Student: The target is acyl carrier protein from Mollicutes, possibly a single domain of it.
Target sequence: MDYTDQIIKELKKQGVKGNLTSNTNLKEVGLDSLDLMDMVVKLEDKFNIMVPDEELENIKTIGDLDKLIIKLKG
Starting antibody, VH and VL: VH: QVQLQQSGAELARPGASVKLSCKASGYTFTDYYMNWVKQRTGQGLEWIGEIDPEDGITYYNEKFKGKATLTADKSSSTAYMQLSSLTSEDSAVYFCTRTNDLGDSPDVGIQYWGQGTLVTVSA VL: QAVVTQESALTTSPGETVTLTCRSSTGIPIKDARVNWVQEKPDHLFTGLIGGTSNRAPGVPARFSGSLIGDKAALTITGAQTEDEAIYFCALTHRGIRVFGGGTKLTVL

Computed backbone of the complex, before any changes:
């Protein structure tokens, strides 16, 4: 299951600009750790998952987030 | 330009429900989250929750779960909030406000507000 | 839940610089939240001024600025004008949850 397109759509709705792919680094497009935390709360509701805070420390790219969502949906 | 037109005042009895509306114009309705805010007389503001009009997914302040239900109709560019099991504590002015909540956006926070809808709950 | 504290009232004069502050009374430091500032004028006329702690909304006069000062968020009005008389709310967003402060009534004499 691949959630990359849905993640990209949410990022754009959150105001992230640019050409986004699974390899895109989230900090390089302007998301700091506070922005990531706020976005993850919305993704939790959209995907009906709960993301442990320690998992957020390992998220660097859109692809990382896709893999985490796949893992948590399970 | 951007306008949020809210429905008229509501008078209700305890235990009833009311459904408030917020019609958006001047922008693409599904591109922005819609938020709802409560203001009681002489008190501050409370965030109730928000809805993504694109997919209908909602996020609530825990205090308002079970009290408020947010929906959106893309075809009419209208957001709705239903308040259920009304009590006198629900008497307030309710606002819809458009936000783009994350990051560095110059659309910044809660820039556009509806005019408010007064809800009065009396026995 | 979080309590957000603002000055209840402040008075300034035209041309003066005034700073309104916003503090979280919970364990969430203000630098771990995004802060919005909203202006309310008579008859429920609300306008967003600042989002993301420091980003001024389009069309908002340059005299309004947002920043962090120590453990507080601040809205600074440099060269206050009589039309700036209003109630100002801050709102903190942390992990998708928003909490408003009680509002500061600013009087410009």
């Amino acid at each position: 299951m691949d959630y990359t397109d849905q993640i990209i759509k949410e990022l754009k709705k959150q105001g992230v600009k640019g050409n986004l792919t699974s390899n895109t680094n989230l900090k390089e497009v302007g998301l700091d750790s506070l922005d990531l935390m706020d976005m993850v709360v919305k993704l939790e509701d959209k995907f009906n998952i709960m993301v442990p805070d320690e998992e957020l420390e390992n998220i660097k790219t859109i692809g990382d987030l896709d893999k985490l969502i796949i893992k948590l949906k399970g | 330009q951007v306008q949020l037109q809210q429905s008229g005042a509501e008078l209700a009895r305890p235990g009833a429900s009311v459904k408030l509306s917020c019609k958006a114009s001047g922008y693409t309705f599904t591109d922005y989250y819609m938020n709802w805010v409560k203001q009681r007389t002489g008190q501050g503001l409370e965030w109730i929750g928000e809805i993504d009009p694109e997919d209908g997914i909602t996020y609530y302040n825990e205090k308002f779960k079970g009290k408020a239900t947010l929906t959106a109709d893309k075809s009419s560019s209208t957001a709705y909030m239903q308040l259920s099991s009304l009590t006198s504590e629900d008497s307030a002015v309710y606002f819809c406000t458009r936000t783009n909540d994350l990051g560095d956006s110059p659309d910044v926070g809660i820039q556009y507000w509806g005019q408010g809808t007064l809800v009065t709950v009396s026995a | 839940q979080a309590v957000v504290t603002q000055e209840s009232a402040l008075t300034t004069s035209p041309g003066e610089t005034v700073t309104l502050t916003c503090r979280s009374s919970t364990g969430i430091p203000i630098k771990d939240a995004r802060v919005n500032w909203v202006q309310e004028k008579p008859d429920h006329l609300f306008t967003g001024l600042i989002g993301g702690t420091s980003n001024r909304a389009p069309g908002v006069p340059a005299r309004f600025s947002g920043s962090l000062i120590g453990d507080k968020a601040a809205l600074t009005i440099t060269g206050a004008q009589t039309e700036d008389e209003a109630i100002y709310f801050c709102a903190l967003t942390h992990r998708g949850i928003r909490v408003f402060g009680g509002g500061t009534k600013l009087t410009v004499l």
Structures and outcomes alike are computed, so every effect on binding here is a model's reasonable guess, not a measurement. Residues are numbered straight along each chain. The first mutant has two substitutions in VH: tyrosine in place of Ile57, in CDR-H2, and arginine in place of Asp104, in CDR-H3. How does it fare?

Tutor: It ranks better than the starting design, so it becomes the parent sequence. The start has no trustworthy predicted pose, so there are no old contacts to compare. In the new model, VH Tyr57 hydrogen-bonds to target Asp45 and lies against target Lys46. VH Arg104 forms a salt bridge with target Asp35, packs against it, and hydrogen-bonds to the backbone of target Gly30. Swapping an acid for a base near Asp35 plausibly helps, but the two changes arrive together and can't be credited separately.

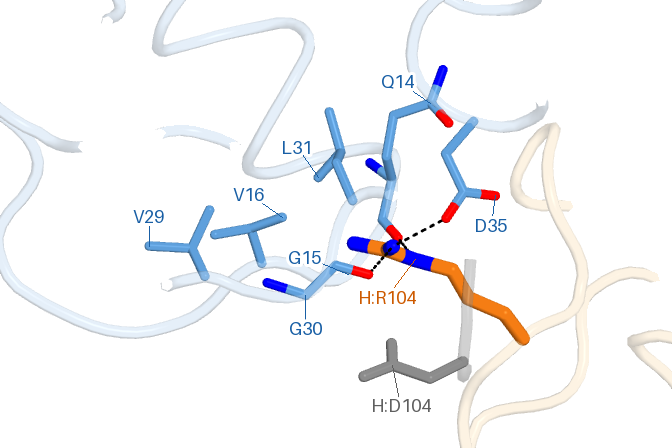
VH Arg104 (orange) in place of Asp104 (gray), with target residues (blue) including Gly30 and Asp35. Dashes in these pictures mark polar contacts in a single prediction; the text goes by what most predictions agree on, which may be fewer bonds.

Student: Next, two substitutions in CDR-H2 of VH: leucine in place of Asp55 and lysine in place of Tyr57. What happens?

Tutor: This mutant is expected to be a much weaker binder, and the parent sequence stays. In the parent, VH Asp55 makes salt bridges with target Lys9 and Lys46, while VH Tyr57 holds Asp45 and covers Lys46. The mutant has no reliable pose, so its new contacts can't be read. A likely reason is charge: the pair removes an acid and adds a base where the target already presents lysines. Which substitution costs more is not resolved here.

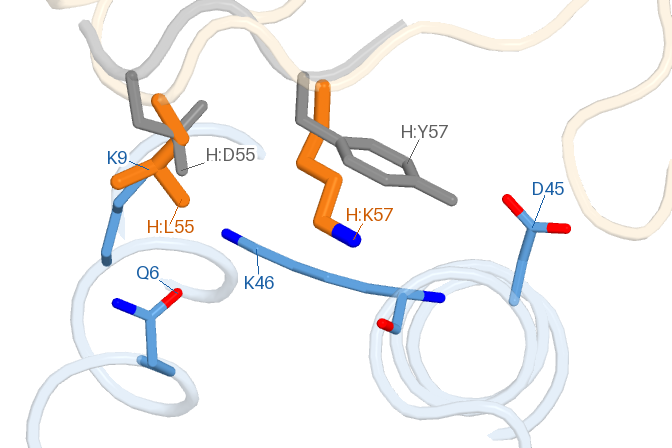
VH Leu55 and Lys57 in place of Asp55 and Tyr57, laid onto the earlier design's pose, with target Lys9, Asp45 and Lys46.

Student: Now a single substitution in VL: tyrosine in place of Gly96, in CDR-L3. Does it matter?

Tutor: A great deal: the calculation favors it strongly, and it joins the parent sequence. VL Gly96 only grazes target Asp38. VL Tyr96 packs against target Val41, Lys42 and Asp45, and hydrogen-bonds to Asp45. Glycine has no side chain to offer, so the gain probably comes from a large aromatic ring that also carries a polar hydroxyl.

Other contacts shift too. VH Tyr59 now packs on Lys42 and hydrogen-bonds to its backbone, while VH Asp101 gives up a salt bridge with Lys42 and VH Leu102 leaves target Gln14. The ranking improves despite those losses.

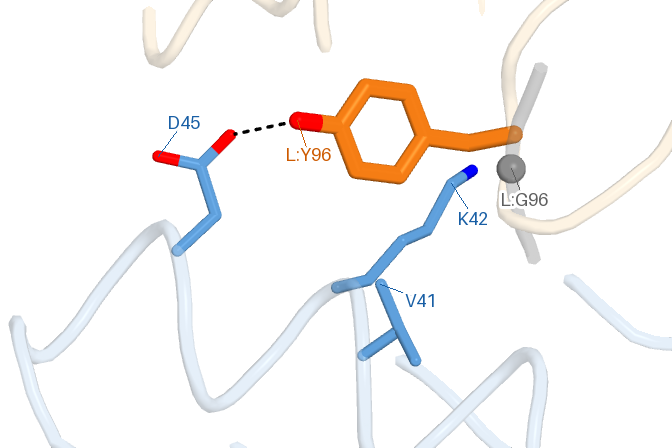
VL Tyr96 in place of Gly96, with target Val41, Lys42 and Asp45.

Student: The following mutant has two VL substitutions: glycine in place of Lys31, in CDR-L1, and arginine in place of Thr93, in CDR-L3. Better or worse?

Tutor: Neither; it ranks about level with the parent sequence, which is kept. Residue 31 of VL has only a glancing contact with target Leu34, as lysine or as glycine. VL Thr93 has no lasting contact with the target, whereas VL Arg93 forms a salt bridge with target Asp38 but also sits near the like-charged Lys42. That attraction and repulsion may roughly cancel. Elsewhere, VH Tyr33 gains a hydrogen bond to Lys42 and VH Glu54 a salt bridge with target Lys13, while VL Tyr96 loses its packing on Asp45.

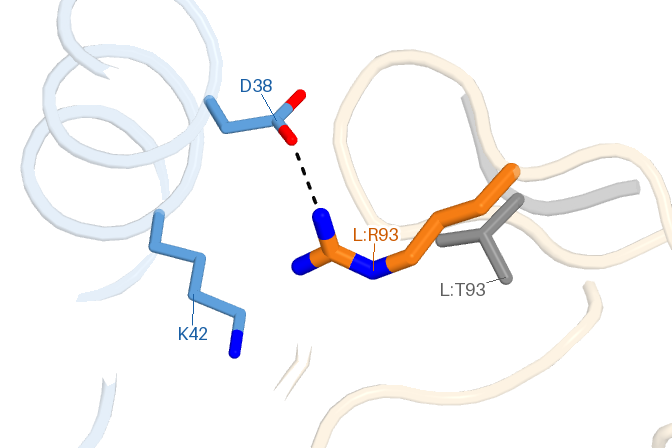
VL Arg93 in place of Thr93, from the mutant that also has Gly31, with target Asp38 and Lys42.

Student: What if arginine in place of VL Thr93 is tried alone?

Tutor: The substitution is predicted to be harmless and no more, so the parent sequence doesn't change. VL Arg93 again pairs with target Asp38 and again lies close to Lys42, and VH Tyr33 again picks up a hydrogen bond to Lys42. A new salt bridge need not improve a ranking, and here the nearby lysine is a plausible offset.

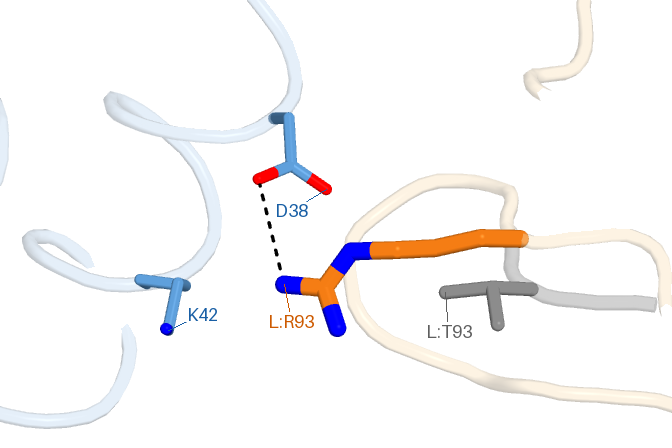
VL Arg93 in place of Thr93 as a single substitution, with target Asp38 and Lys42.

Student: Then one substitution in each chain: aspartate in place of VH Glu54, in CDR-H2, and leucine in place of VL Asp32, in CDR-L1. What does the model say?

Tutor: About the same as before, and the parent sequence stays. VH Glu54 touches target Lys9 only lightly; VH Asp54 packs on it and forms a salt bridge. Both side chains are acidic, which may be why the exchange is tolerated. Position 32 of VL stays at the edge of Leu34 whether it is aspartate or leucine. VH Arg104 also regains its salt bridge with Asp35, and VH Asp101 packs on Gln14, yet the ranking hardly moves.

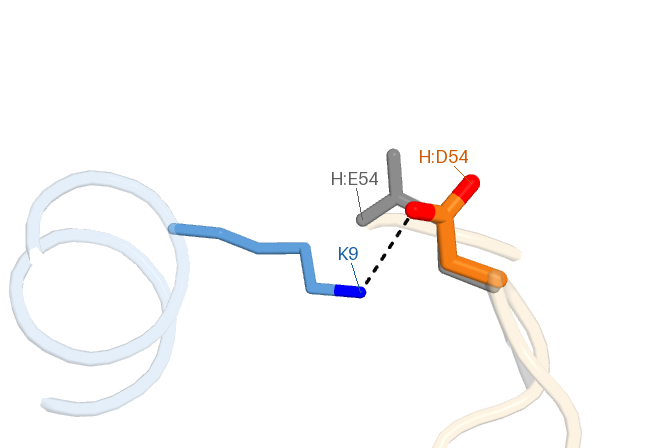
VH Asp54 in place of Glu54, with target Lys9.

Student: Another mixed pair: glutamate in place of VH Asp31, in CDR-H1, and valine in place of VL Arg95, in CDR-L3. How does that rank?

Tutor: It ranks worse, though not drastically, and is set aside. The backbone of VH Asp31 hydrogen-bonds to target Lys13; with glutamate there, only a slight contact remains. VL Arg95 packs on target Met37 and Val41, while VL Val95 packs on Asp38, Val41 and Lys42. The neighboring VL Tyr96 loses its packing on Val41, although VH Tyr33 gains a hydrogen bond to Lys42. Valine's shorter side chain may reach less well toward Met37, but the pair doesn't show which substitution is responsible.

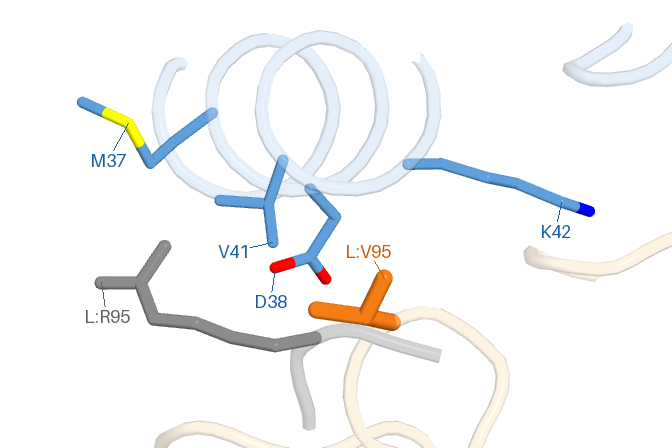
VL Val95 in place of Arg95, with target Met37, Asp38, Val41 and Lys42.

Student: Two VH substitutions now: valine in place of Tyr33, in CDR-H1, and leucine in place of Arg104, in CDR-H3. What is the effect?

Tutor: The combination is predicted to be very harmful, so the parent sequence stands. VH Tyr33 hydrogen-bonds to target Glu10 and packs on Glu10, Lys13 and Lys42. VH Arg104 now makes only light contact with several residues around Gln14 and Asp35. The mutant's pose is unreliable, so replacement contacts can't be described. Tyr33 has more to lose, since valine has neither the ring nor the hydroxyl, but the loss can't be assigned to it alone.

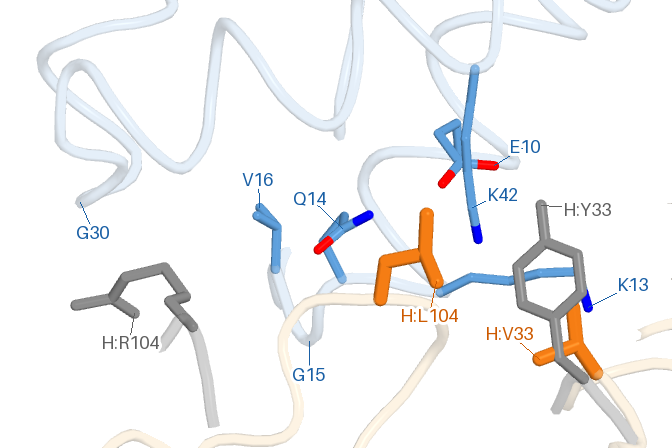
VH Val33 and Leu104 in place of Tyr33 and Arg104, laid onto the earlier design's pose, with target residues including Glu10, Lys13 and Lys42.

Student: Back to VL: leucine in place of Asp32, in CDR-L1, with arginine in place of Thr93, in CDR-L3. Do they add up to anything?

Tutor: Not in the ranking, which is about unchanged; the parent sequence is retained. VL Leu32 keeps the same faint contact with Leu34 that VL Asp32 has. VL Arg93 repeats its salt bridge with Asp38 and its closeness to Lys42, and VH Tyr33 gains its hydrogen bond to Lys42. The balance of charges suggested for Arg93 alone fits here as well.

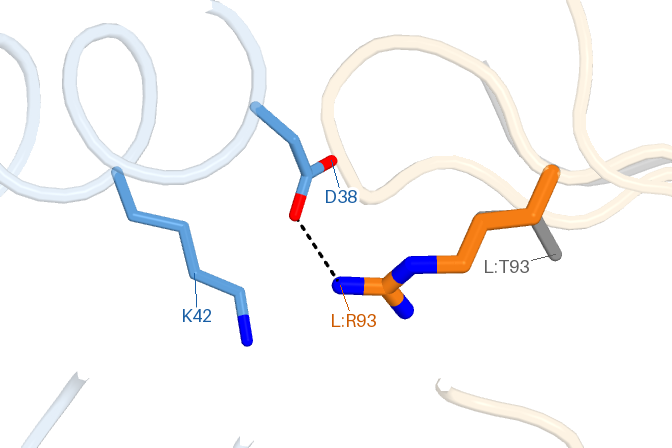
VL Arg93 in place of Thr93, from the mutant that also has Leu32, with target Asp38 and Lys42.

Student: Two neighbors in CDR-L3 of VL change next: leucine in place of Arg95 and glycine in place of Tyr96. What follows?

Tutor: The mutant is strongly disfavored by the calculation, and the parent sequence remains. VL Leu95 keeps the packing on Met37 and Val41 and even adds a backbone hydrogen bond to Asp38. VL Gly96, by contrast, gives up the packing on Val41, Lys42 and Asp45 and the hydrogen bond to Asp45. Loss of the aromatic side chain is the likelier cause, in line with the large gain when Tyr96 came in alone, though Leu95 isn't tested separately.

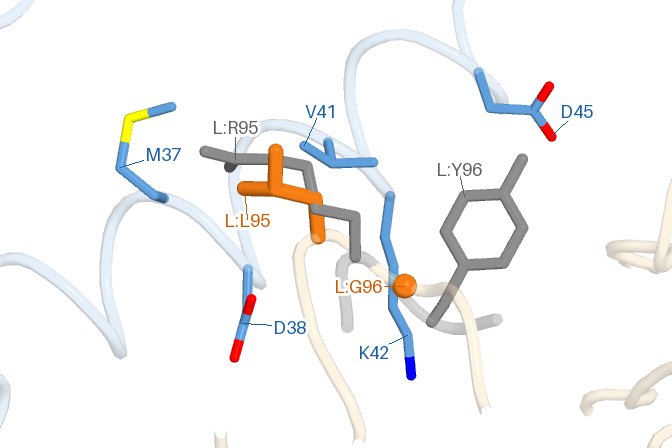
VL Leu95 and Gly96 in place of Arg95 and Tyr96, with target Met37, Asp38, Val41, Lys42 and Asp45.

Student: And glycine in place of VL Lys31, in CDR-L1, by itself?

Tutor: No real change is predicted, so the parent sequence is kept. Both residues just reach Leu34, so there is little side-chain contact to lose. In VH, Asp101 regains a salt bridge with Lys42, and Leu102 packs on Gln14 and Asp35, without lifting the ranking.

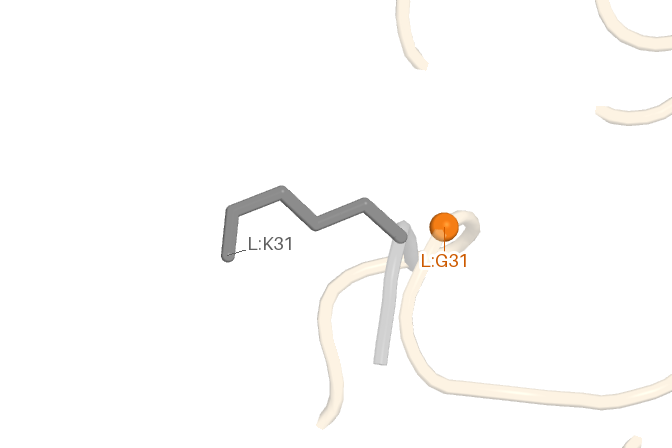
VL Gly31 in place of Lys31, with no target residue close enough to be drawn.

Student: Two substitutions farther along CDR-H3 of VH: asparagine in place of Val108 and lysine in place of Ile110. Can they matter?

Tutor: They do: the mutant ranks better and becomes the parent sequence. Yet none of these side chains, old or new, has a lasting contact with the target. Elsewhere, VH Glu54 gains a salt bridge with Lys9 and VH Leu102 packs on Gln14, but similar gains in other mutants brought no improvement. The contacts don't explain this result, nor does the pair show which substitution counts.

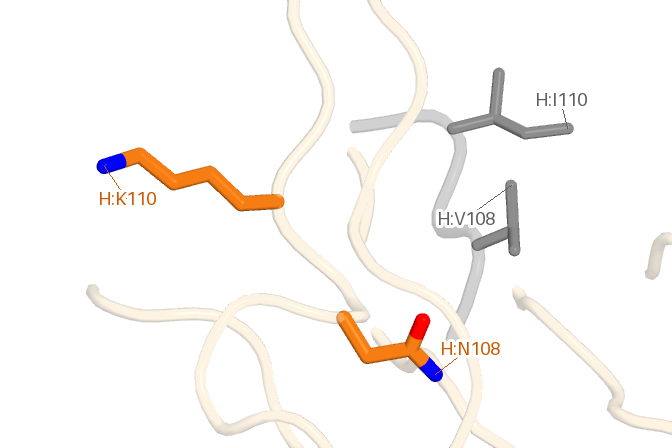
VH Asn108 and Lys110 in place of Val108 and Ile110, the old binder laid onto the new pose, with no target residue close enough to be drawn.

Student: On that parent, tyrosine in place of VH Asp31, in CDR-H1, and lysine in place of VH Tyr57, in CDR-H2. What is the outcome?

Tutor: A far weaker binder is expected, and the parent sequence holds. Residue 31 touches Lys13 lightly before and after. VH Tyr57 hydrogen-bonds to the side chain and backbone of Asp45 and packs on Lys46; VH Lys57 keeps only a salt bridge with Asp45. Around it, VH Thr30 loses its backbone hydrogen bond to Lys13, and VH Asp52 and Asp55 lose salt bridges with Lys9, though Asp52 gains one with Lys46. Adding positive charge to a lysine-rich patch is a plausible problem, with the caveat that Tyr31 came along.

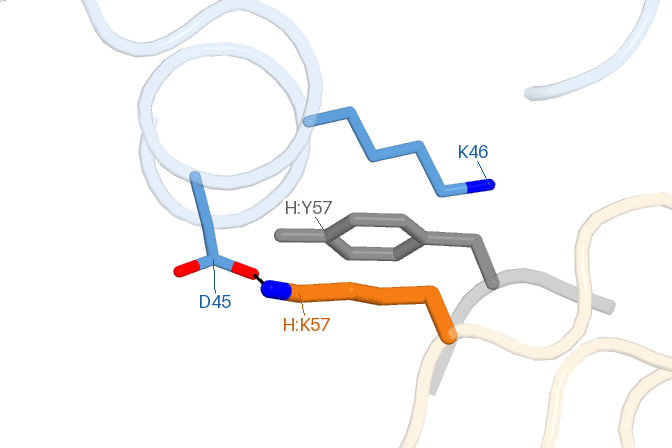
VH Lys57 in place of Tyr57, with target Asp45 and Lys46.

Student: Would arginine in place of VH Tyr57 do better, combined with proline in place of VH Gly103, in CDR-H3?

Tutor: No, this mutant also ranks far worse, and the parent sequence is unchanged. VH Arg57 packs on Lys46, forms a salt bridge with Glu10 and hydrogen-bonds to the backbone of Lys42. But it loses Asp45 and sits near the like-charged Lys13 and Lys46, which again may explain the penalty. The same Thr30, Asp52 and Asp55 contacts disappear. VH Pro103 merely brushes Asp35, where Gly103 had no steady contact; its share of the damage is unknown.

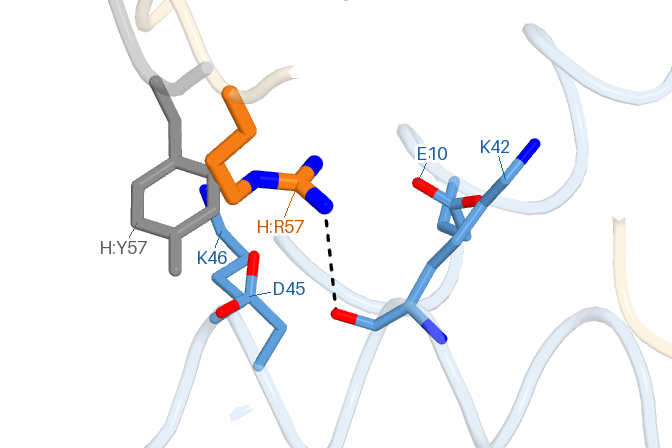
VH Arg57 in place of Tyr57, with target Glu10, Lys42, Asp45 and Lys46.

Student: One more pair in CDR-L3 of VL: phenylalanine in place of Arg95 and aspartate in place of Tyr96. How does it rank?

Tutor: Far worse, so the parent sequence is again kept. VL Phe95 packs on Leu34 and Met37 but gives up Val41 and the backbone hydrogen bond to Asp38. VL Asp96 has only slight contact with Asp38 and Val41, losing the tyrosine's packing and its hydrogen bond to Asp45. VH Tyr59 also loses its contacts with Lys42. As with glycine, the missing aromatic ring at position 96 is a likely cause, but Phe95 may contribute.

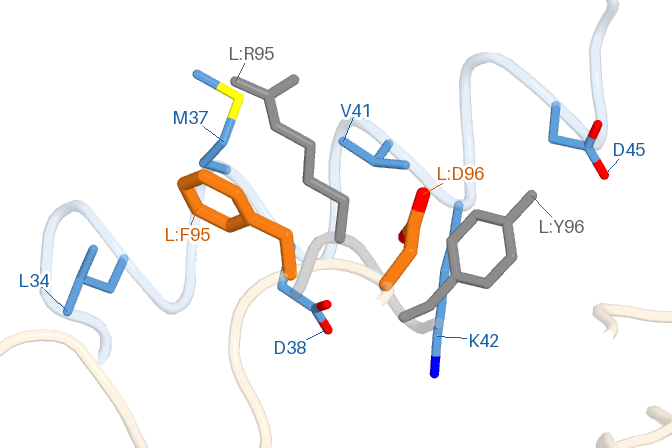
VL Phe95 and Asp96 in place of Arg95 and Tyr96, with target residues including Met37, Val41, Lys42 and Asp45.

Student: Which design is best overall, then?

Tutor: The parent sequence with Tyr57, Arg104, Asn108 and Lys110 in VH and Tyr96 in VL. It ranks far better than the start, and its predicted interface is confident.
Final VH and VL: VH: QVQLQQSGAELARPGASVKLSCKASGYTFTDYYMNWVKQRTGQGLEWIGEIDPEDGYTYYNEKFKGKATLTADKSSSTAYMQLSSLTSEDSAVYFCTRTNDLGRSPDNGKQYWGQGTLVTVSA VL: QAVVTQESALTTSPGETVTLTCRSSTGIPIKDARVNWVQEKPDHLFTGLIGGTSNRAPGVPARFSGSLIGDKAALTITGAQTEDEAIYFCALTHRYIRVFGGGTKLTVL

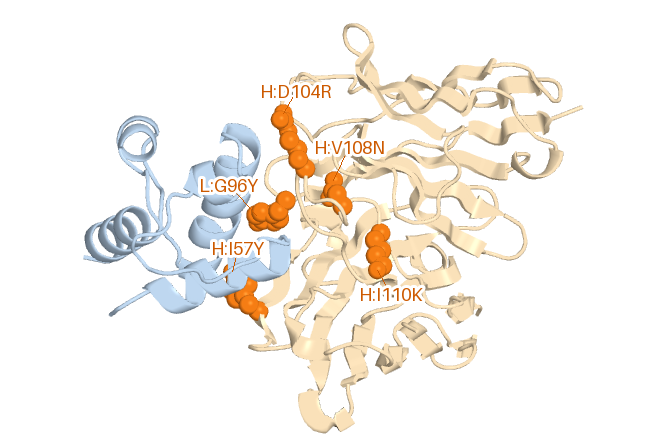
The whole final complex, target pale blue and binder pale orange, with the side chains that differ from the start as orange spheres.

Student: What does this target want from a binder?

Tutor: The predictions favor aromatic residues with a hydroxyl at the center and acids around them. VL position 96 has the clearest case: tyrosine, packed on Val41, Lys42 and Asp45, is strongly favored over glycine, and mutants with glycine or aspartate there rank far worse. VH position 57 also favors tyrosine, beside Asp45 and Lys46; lysine and arginine are best avoided, though each was tested alongside another substitution. VH Tyr33 and Tyr59 look worth keeping for their contacts around Lys42, with less certainty, since Tyr33 was changed only in a pair and Tyr59 never.

The target's Lys9, Lys13, Lys42 and Lys46 suit the acids of CDR-H2: Glu50, Asp52, Glu54 and Asp55. Position 54 appears to accept either acid, while removing the acid at 55 is a risk seen only in combination. In VL, Arg34 faces target Asp32 and Asp35 and is untested. Arg95 is a cautious choice to keep, because each replacement came with another change.

VL positions 31, 32 and 93 seem tolerant and offer little gain. VH Asn108 and Lys110 are favored as a pair, for reasons the contacts don't reveal. Above all, the predictions advise against trading a well-packed tyrosine for a single new salt bridge, especially one that brings positive charge near the target's lysines.